Interface edits in a minibinder against a Lentzea acyl carrier protein

The target is an acyl carrier protein from an unclassified Lentzea: MMLSTESAREWLVDAVARRKGFDPSQIAADWHFNELGLDSTDVLVLSDELAKWAGVEIDSATLWYFPTISRLAEHVASEAAAPA

The starting minibinder has 93 residues: PSLEELKNSLEEIKEVVVERVDEEDRERMERAIADIIEFLERNGNDYEELQELALEVFEILNKIDDKDEEIKLAYIAFFDVLFYITDAILANQ

In silico complex, binder last:
Amino acid sequence: MMLSTESAREWLVDAVARRKGFDPSQIAADWHFNELGLDSTDVLVLSDELAKWAGVEIDSATLWYFPTISRLAEHVASEAAAPA
Amino acid sequence: PSLEELKNSLEEIKEVVVERVDEEDRERMERAIADIIEFLERNGNDYEELQELALEVFEILNKIDDKDEEIKLAYIAFFDVLFYITDAILANQ
Repeated sequence: MMLSTESAREWLVDAVARRKGFDPSQIAADWHFNELGLDSTDVLVLSDELAKWAGVEIDSATLWYFPTISRLAEHVASEAAAPA
Repeated sequence: PSLEELKNSLEEIKEVVVERVDEEDRERMERAIADIIEFLERNGNDYEELQELALEVFEILNKIDDKDEEIKLAYIAFFDVLFYITDAILANQ
């Protein structure tokens, strides 16, 4: 799996679309997760799924600090590229 | 949820946490919760300020090694409170 900001963004768009029943084209990557209709349970589930998909540690606070798809995708790509 | 319900939820979260941490972190948690309550009472509208206040609570929660059911519920409850405050901030922009 090639992890980049773009691939993380696409994954997140699809994950939100699946969870909320949205058409992926309806999802604004620069909106707060709150504005996309996600609740705290949704965010907790998505953070766990994202961590497993990306192979990096993502706790529930991470989505709080990076609360849009775009900013979270940038963060996740940065974490995956970080030196060991 | 009303202002009083949010304040009660924050107090309950505090009570769960303070029994599981040392005296220094108990005082930190009490201060952090009080600061969030004050933010609520003055209709705080600065998301970055809220993030800084919430960080203190998350740091203390993350220190608790035994993540039993009460601690897991405290995380969920705190996240619910933060999401509600965030909705209010976004609605006022």

All structures and outcomes below are computed predictions, and none has been measured in an experiment.

In trial 1, the binder edit D87W probably impairs binding, as modelled. D87, on helix 4, hydrogen-bonds to target N34, whereas the tryptophan variant cannot be placed reliably on the target. A bulky ring may be a poor substitute for a short polar side chain here. The starting design remains the parent sequence, on which the next edit is made.

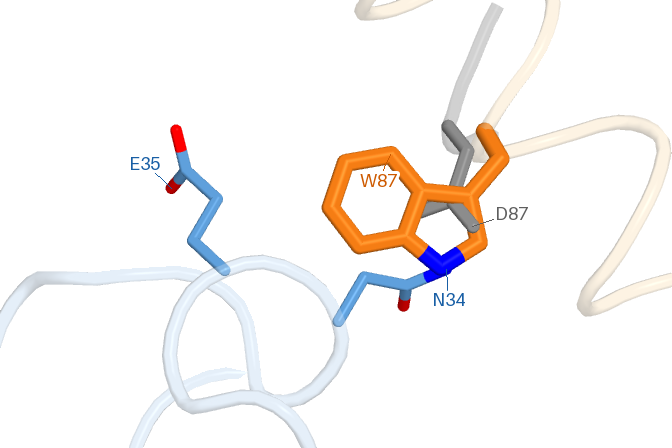
Binder edit D87W beside target N34 and E35, with the old side chain gray, the new one orange and target residues blue. These views use one predicted model apiece and draw its polar contacts as dashes; only those that persist from model to model count as bonds in the text.

With Q51Y, L55E and L82I in trial 2, the predicted association seems to deteriorate sharply. Binder Q51 and L82 touch target W64, while Q51 and L55 touch target Y65. The variant has no dependable docked structure. The edits may disturb the fit around these aromatic rings, but their effects cannot be separated.

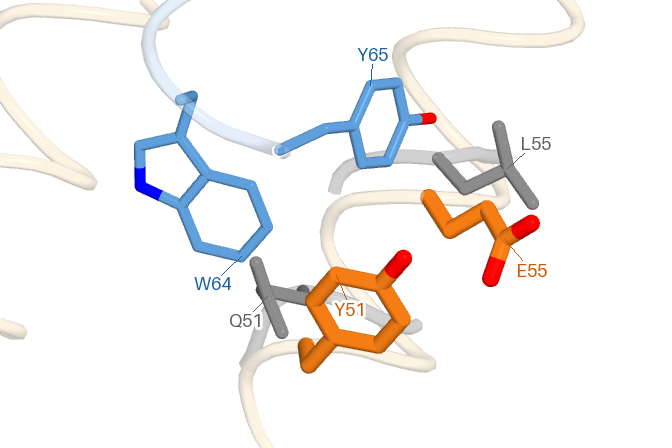
Binder edits Q51Y and L55E with target W64 and Y65.

The expected effect of Y47V on affinity, in trial 3, is strongly detrimental. Binder Y47, on helix 3, rests against target H32 and W64 and hydrogen-bonds to the W64 backbone. Valine has neither the reach nor the hydroxyl of tyrosine, which may explain why the binder's placement becomes uncertain.

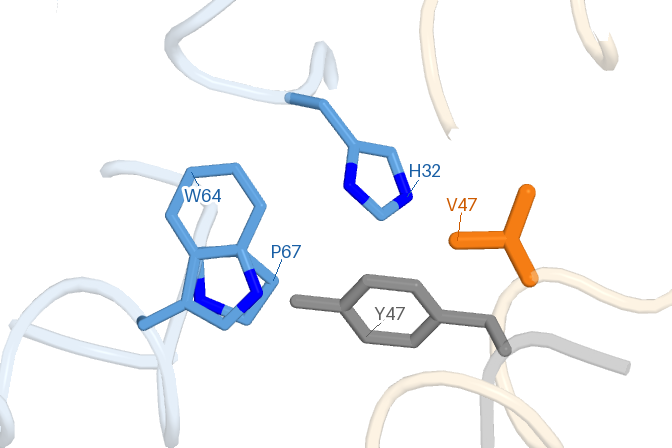
Binder edit Y47V with target H32, W64 and P67.

In trial 4, A54G probably improves binding greatly, according to the prediction. Binder A54, on helix 3, lies against target W64. Glycine only grazes that residue, and the backbone of binder Q51 gains a hydrogen bond to it. Glycine usually destabilizes a helix, but removing the methyl group may let the tryptophan settle closer. This variant becomes the parent sequence.

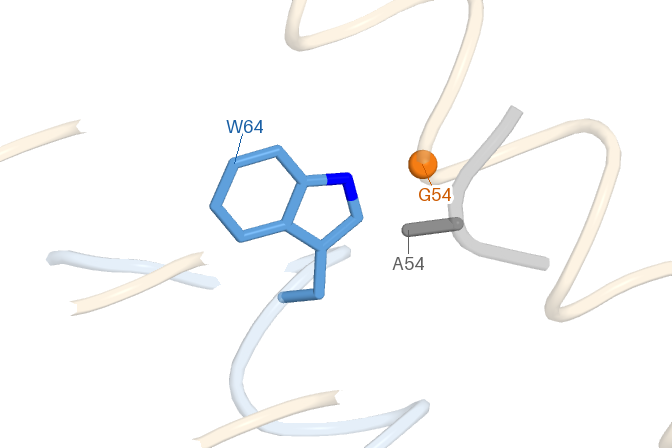
Binder edit A54G with target W64.

With F83H, T86R and L90V in trial 5, the modelled association seems to deteriorate severely. Binder F83 sits among target F33, N34, L38, D39, S40 and V43, and its backbone hydrogen-bonds to N34. Further along helix 4, T86 meets target N34, and L90 meets N34 and E35. No convincing complex emerges. Losing the phenyl ring is a plausible cause, though the other edits may contribute.

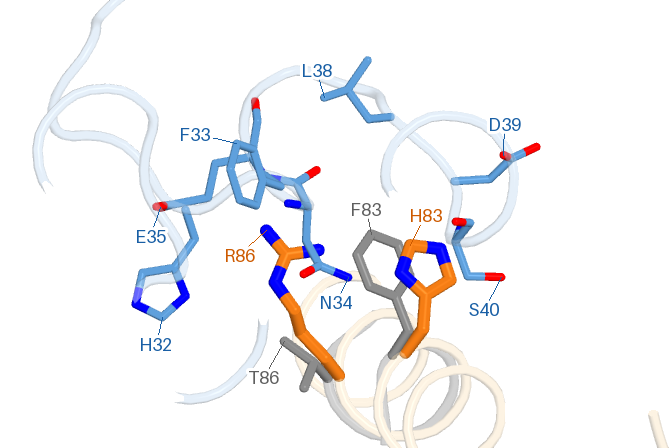
Binder edits F83H and T86R, laid onto the parent's pose, near target F33, N34, L38 and D39.

For E59M, F79Y and L90G in trial 6, the computed effect on affinity is detrimental. Binder E59 brushes target Y65 and L90 touches target N34 and E35, but neither replacement keeps a steady contact. Binder Y79 forms hydrogen bonds to the backbone of target S60 and W64, yet lacks the contacts of F79 with target L44 and L63. Binder F83 also loses its backbone bond to target N34. The new bonds apparently do not repay these losses.

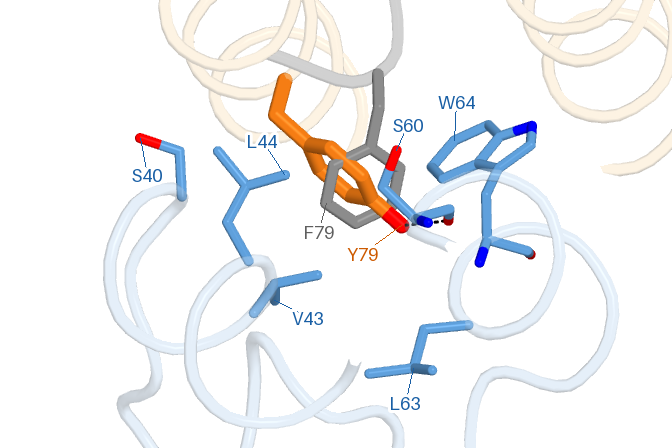
Binder edit F79Y with target V43, L44, S60, L63 and W64.

In trial 7, F83W probably impairs binding, as predicted. Tryptophan keeps the neighbors of binder F83 and also reaches target W64, but exchanges the backbone bond to target N34 for a bond to the backbone of target L38. Nearby, binder Q51 loses its backbone bond to W64 and F79 leaves target L63, although binder Y47 and Q51 gain other bonds. The larger ring may shift the whole fit.

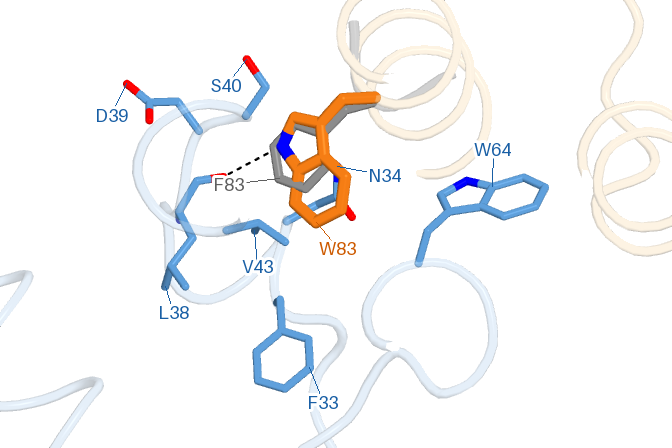
Binder edit F83W with target F33, N34, L38, V43 and W64.

With S9I, L55K and L82R in trial 8, the computed association seems to deteriorate greatly. Binder S9, on helix 1, has no lasting target contact, while L55 touches target W64 and Y65 and L82 touches W64. The variant finds no reliable binding position. Burying an arginine beside the tryptophan could be costly, but this trial does not isolate that edit.

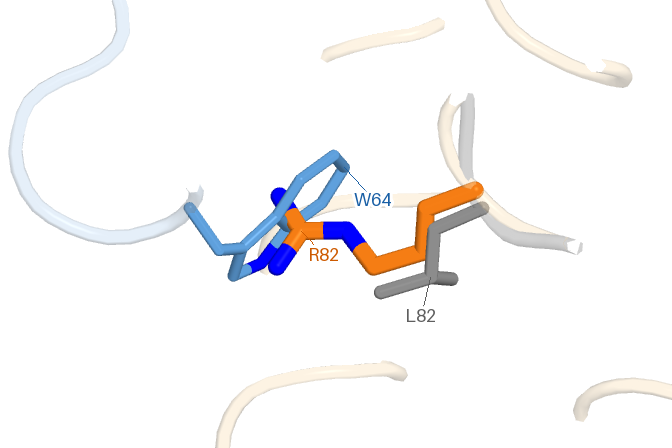
Binder edit L82R, laid onto the parent's pose, beside target W64.

The predicted effect of F79V on affinity, in trial 9, is strongly detrimental. Binder F79, on helix 4, reaches target S40, V43, L44, S60 and L63. Valine keeps only the serines and loses the hydrophobic partners, while contacts along helix 3 rearrange. Being nonpolar appears insufficient here without the length to reach those partners.

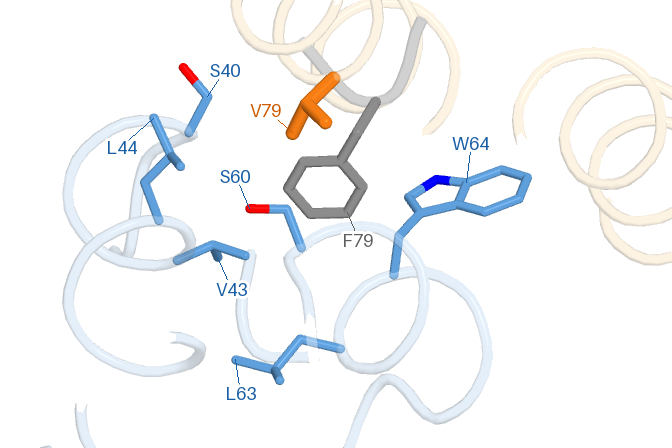
Binder edit F79V with target S40, V43, L44, S60 and L63.

In trial 10, F58L probably impairs binding severely in the modelled complex. Binder F58, on helix 3, covers target S60, A61 and W64, and leucine gives up S60. The change spreads to helix 4, where F79 trades target L44 and L63 for W64, and F83 loses target F33. The ring at position 58 may therefore help seat both helices.

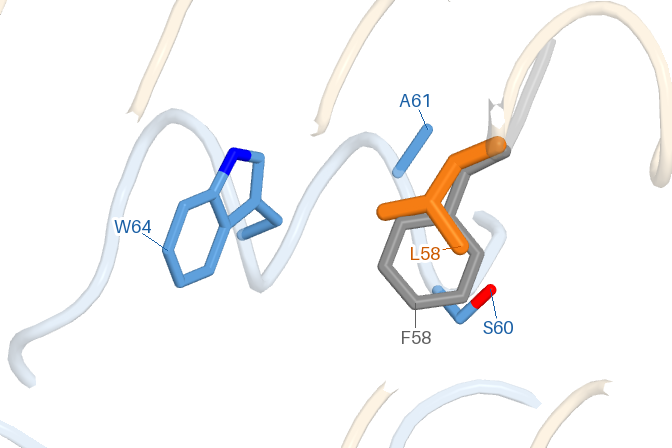
Binder edit F58L with target S60, A61 and W64, the old binder laid onto the new pose.

With L50I, F83N and L90E in trial 11, the predicted association seems to deteriorate markedly. Binder L50 lies against target W64, F83 occupies the patch around target F33 and V43, and L90 adjoins target E35. The variant's docking is unresolved. Asparagine offers little nonpolar surface and glutamate might repel E35, but no single edit can be blamed.

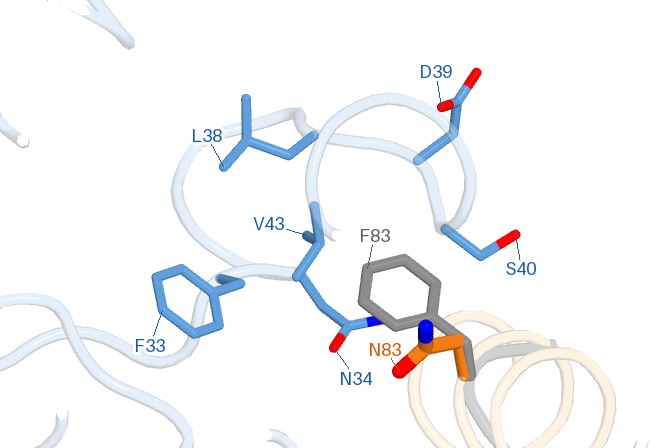
Binder edit F83N, laid onto the parent's pose, with target F33, N34, L38 and V43.

For L55K alone, in trial 12, the expected effect on affinity is beneficial. Binder L55 touches target W64 and Y65, while lysine keeps only Y65. Its methylene chain can lie along an aromatic ring with the charged tip in water, which may suit this site, although no added contact explains the gain. The loss in trial 8 thus more likely involves S9I or L82R. L55K joins A54G in the parent sequence.

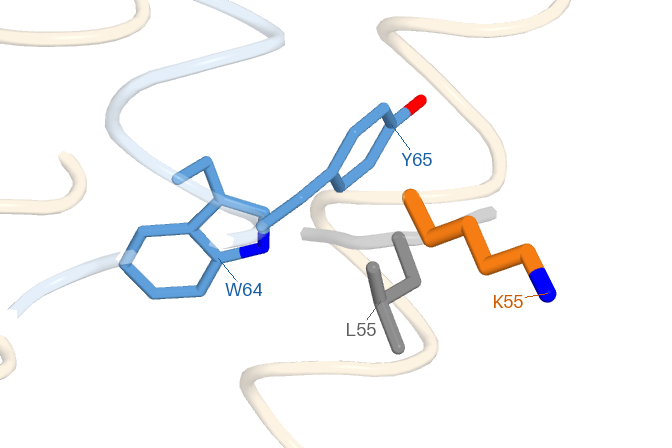
Binder edit L55K with target W64 and Y65.

In trial 13, F83W on this new parent probably impairs binding greatly, as computed. Tryptophan again reaches target W64 and swaps the bond to target N34 for one to the L38 backbone. Binder Y75 gains hydrogen bonds to target D59, S60 and A61, but Q51 loses its backbone bond to W64 and F58 leaves S60. Extra hydrogen bonds do not seem to rescue a disturbed fit.

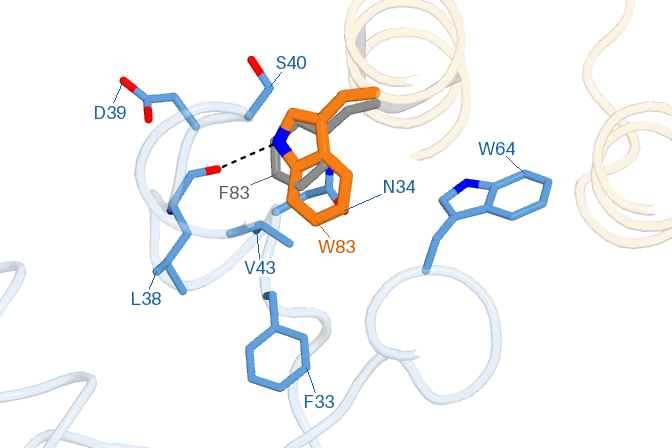
Binder edit F83W with target N34, L38, D39, S40 and W64.

With L82A in trial 14, the modelled association seems to deteriorate steeply. Alanine still touches target W64, as leucine does. However, binder F79 loses target L63 and binder F83 loses target F33 and S40, despite gains at binder Q51 and I76. Leucine's bulk may hold helix 4 where its rings fit best.

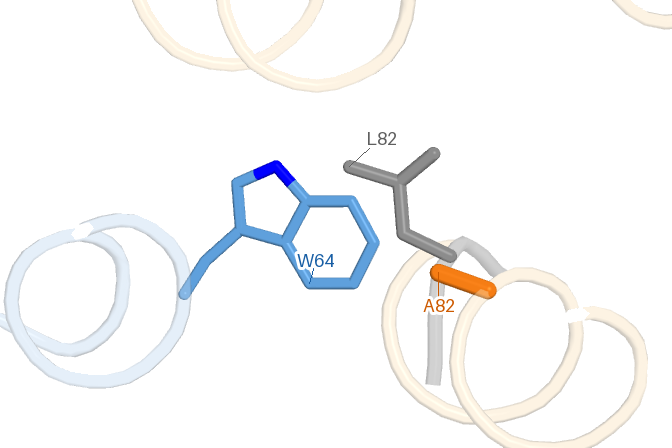
Binder edit L82A with target W64.

The computed effect of Q51I, F83N and D87S on affinity, in trial 15, is strongly detrimental. In the parent, binder Q51 hydrogen-bonds through its backbone to target W64, while F83 and D87 both engage target N34. The variant yields no trustworthy arrangement. F83N, shared with trial 11, is a suspect, but neither trial tests it alone.

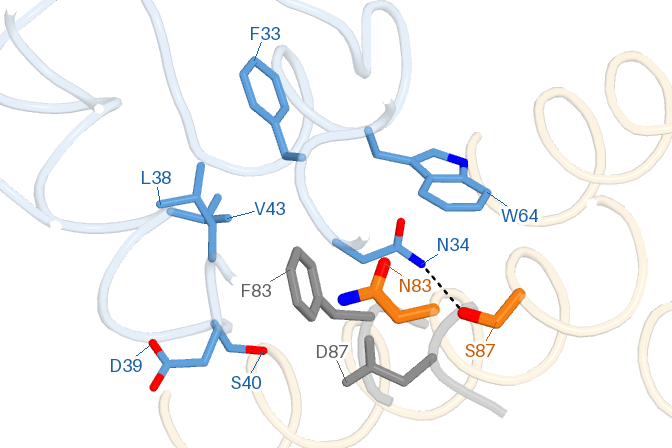
Binder edits F83N and D87S with target F33, N34, L38 and V43.

In trial 16, D87W probably impairs binding severely, by prediction. Unlike in trial 1, the tryptophan can be located: it leans on target N34 but lacks the aspartate's hydrogen bond. Binder Q51 also loses its backbone bond to target W64. This suggests that N34 is better served by a small polar partner than by a broad ring.

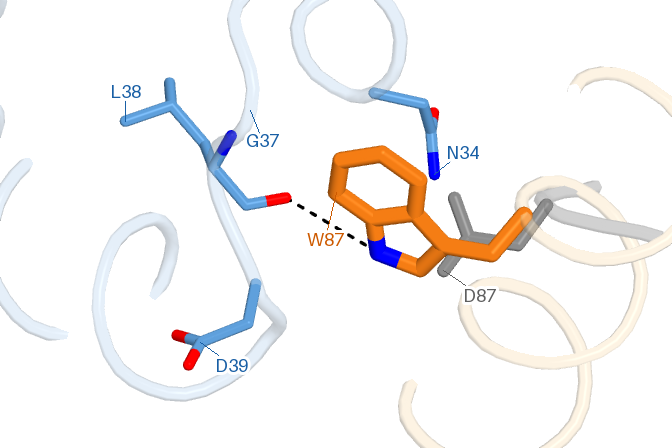
Binder edit D87W with target N34, G37, L38 and D39.

With F83G in trial 17, the predicted association seems to deteriorate drastically. Glycine removes the ring that sits among target F33, L38, V43 and their neighbors, and the binder no longer has a well-defined position. This single edit shows that position 83 matters in itself, presumably through packing, though glycine may also loosen helix 4.

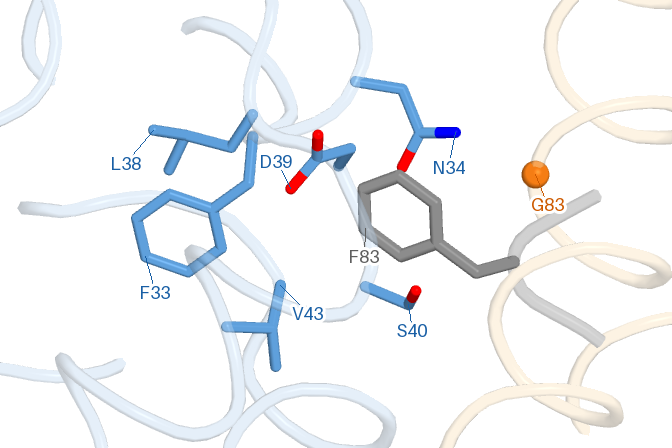
Binder edit F83G with target F33, N34, L38 and V43.

For L50Y in trial 18, the expected effect on affinity is highly detrimental. Binder L50, on helix 3, flanks target W64, and with tyrosine the complex cannot be modelled with confidence. The larger, more rigid side chain may crowd the space that the tryptophan occupies.

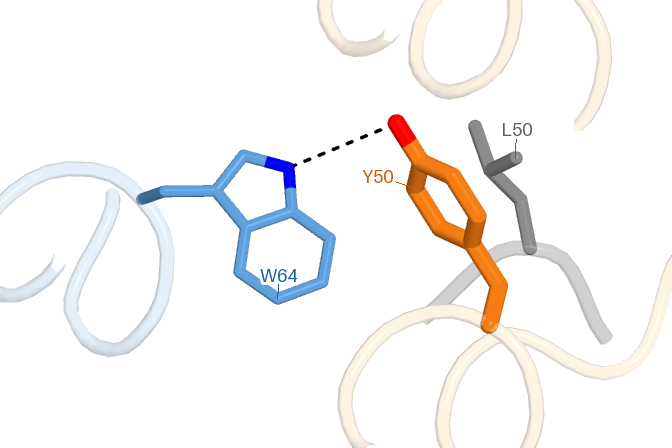
Binder edit L50Y with target W64.

In trial 19, Q51L, D80H and D87T together probably improve binding, as modelled. Binder L51 keeps both the contact with target W64 and the backbone hydrogen bond, which needs no glutamine side chain. Binder H80 hydrogen-bonds to target S40, as D80 does, and also rests against it. Binder T87 preserves the hydrogen bond to target N34 with less packing. Removing negative charges near target E35 and D39 may help, but the credit cannot be divided. All three edits are kept.

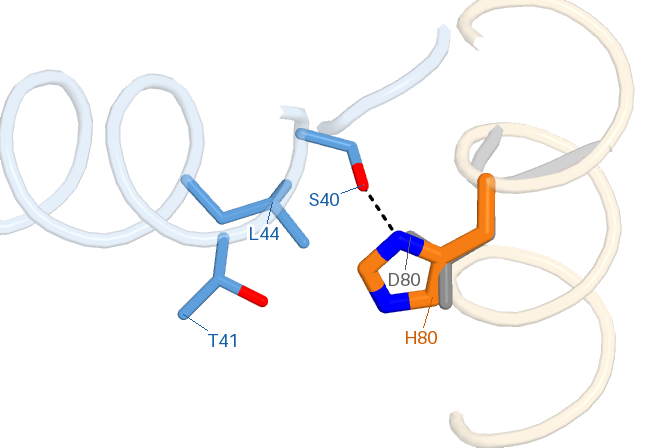
Binder edit D80H with target S40, T41 and L44.

The best design overall carries Q51L, A54G, L55K, D80H and D87T, and is predicted to bind far better than the start, with a confidently modelled interface: PSLEELKNSLEEIKEVVVERVDEEDRERMERAIADIIEFLERNGNDYEELLELGKEVFEILNKIDDKDEEIKLAYIAFFHVLFYITTAILANQ

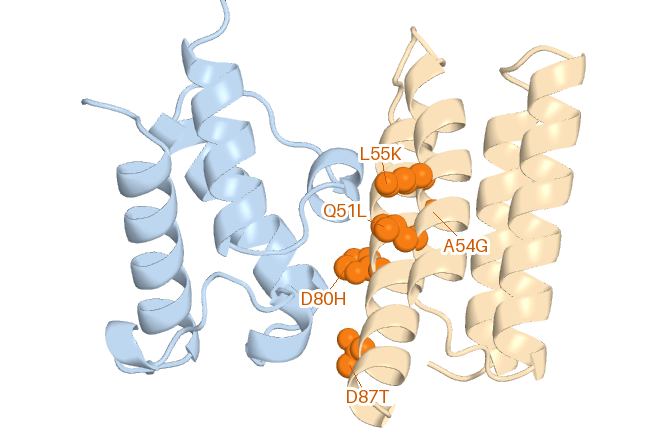
The whole final complex, with the target pale blue, the binder pale orange and side chains that differ from the start as orange spheres.

The predictions favor a binder that surrounds target W64 closely without crowding it. That means leucines at binder positions 50 and 82, glycine at 54, and a backbone hydrogen bond from position 51, where leucine is accepted. Beside this site, they favor tyrosine over valine at binder position 47, against target H32, and lysine over leucine at 55, against target Y65.

Phenylalanine is the favored side chain at binder positions 58, 79 and 83. F58 covers target S60, A61 and W64, F79 reaches target V43, L44 and L63, and F83 fills the patch around target F33, L38 and V43. The preferred polar contacts run from binder position 80 to target S40 and from a small side chain at 87 to target N34, with binder T86 and L90 retained alongside.

The predictions argue against shrinking the phenylalanines or L82, and against tyrosine at 50 or tryptophan at 83 or 87. They also disfavor variants that gain hydrogen bonds while giving up the existing hydrophobic fit.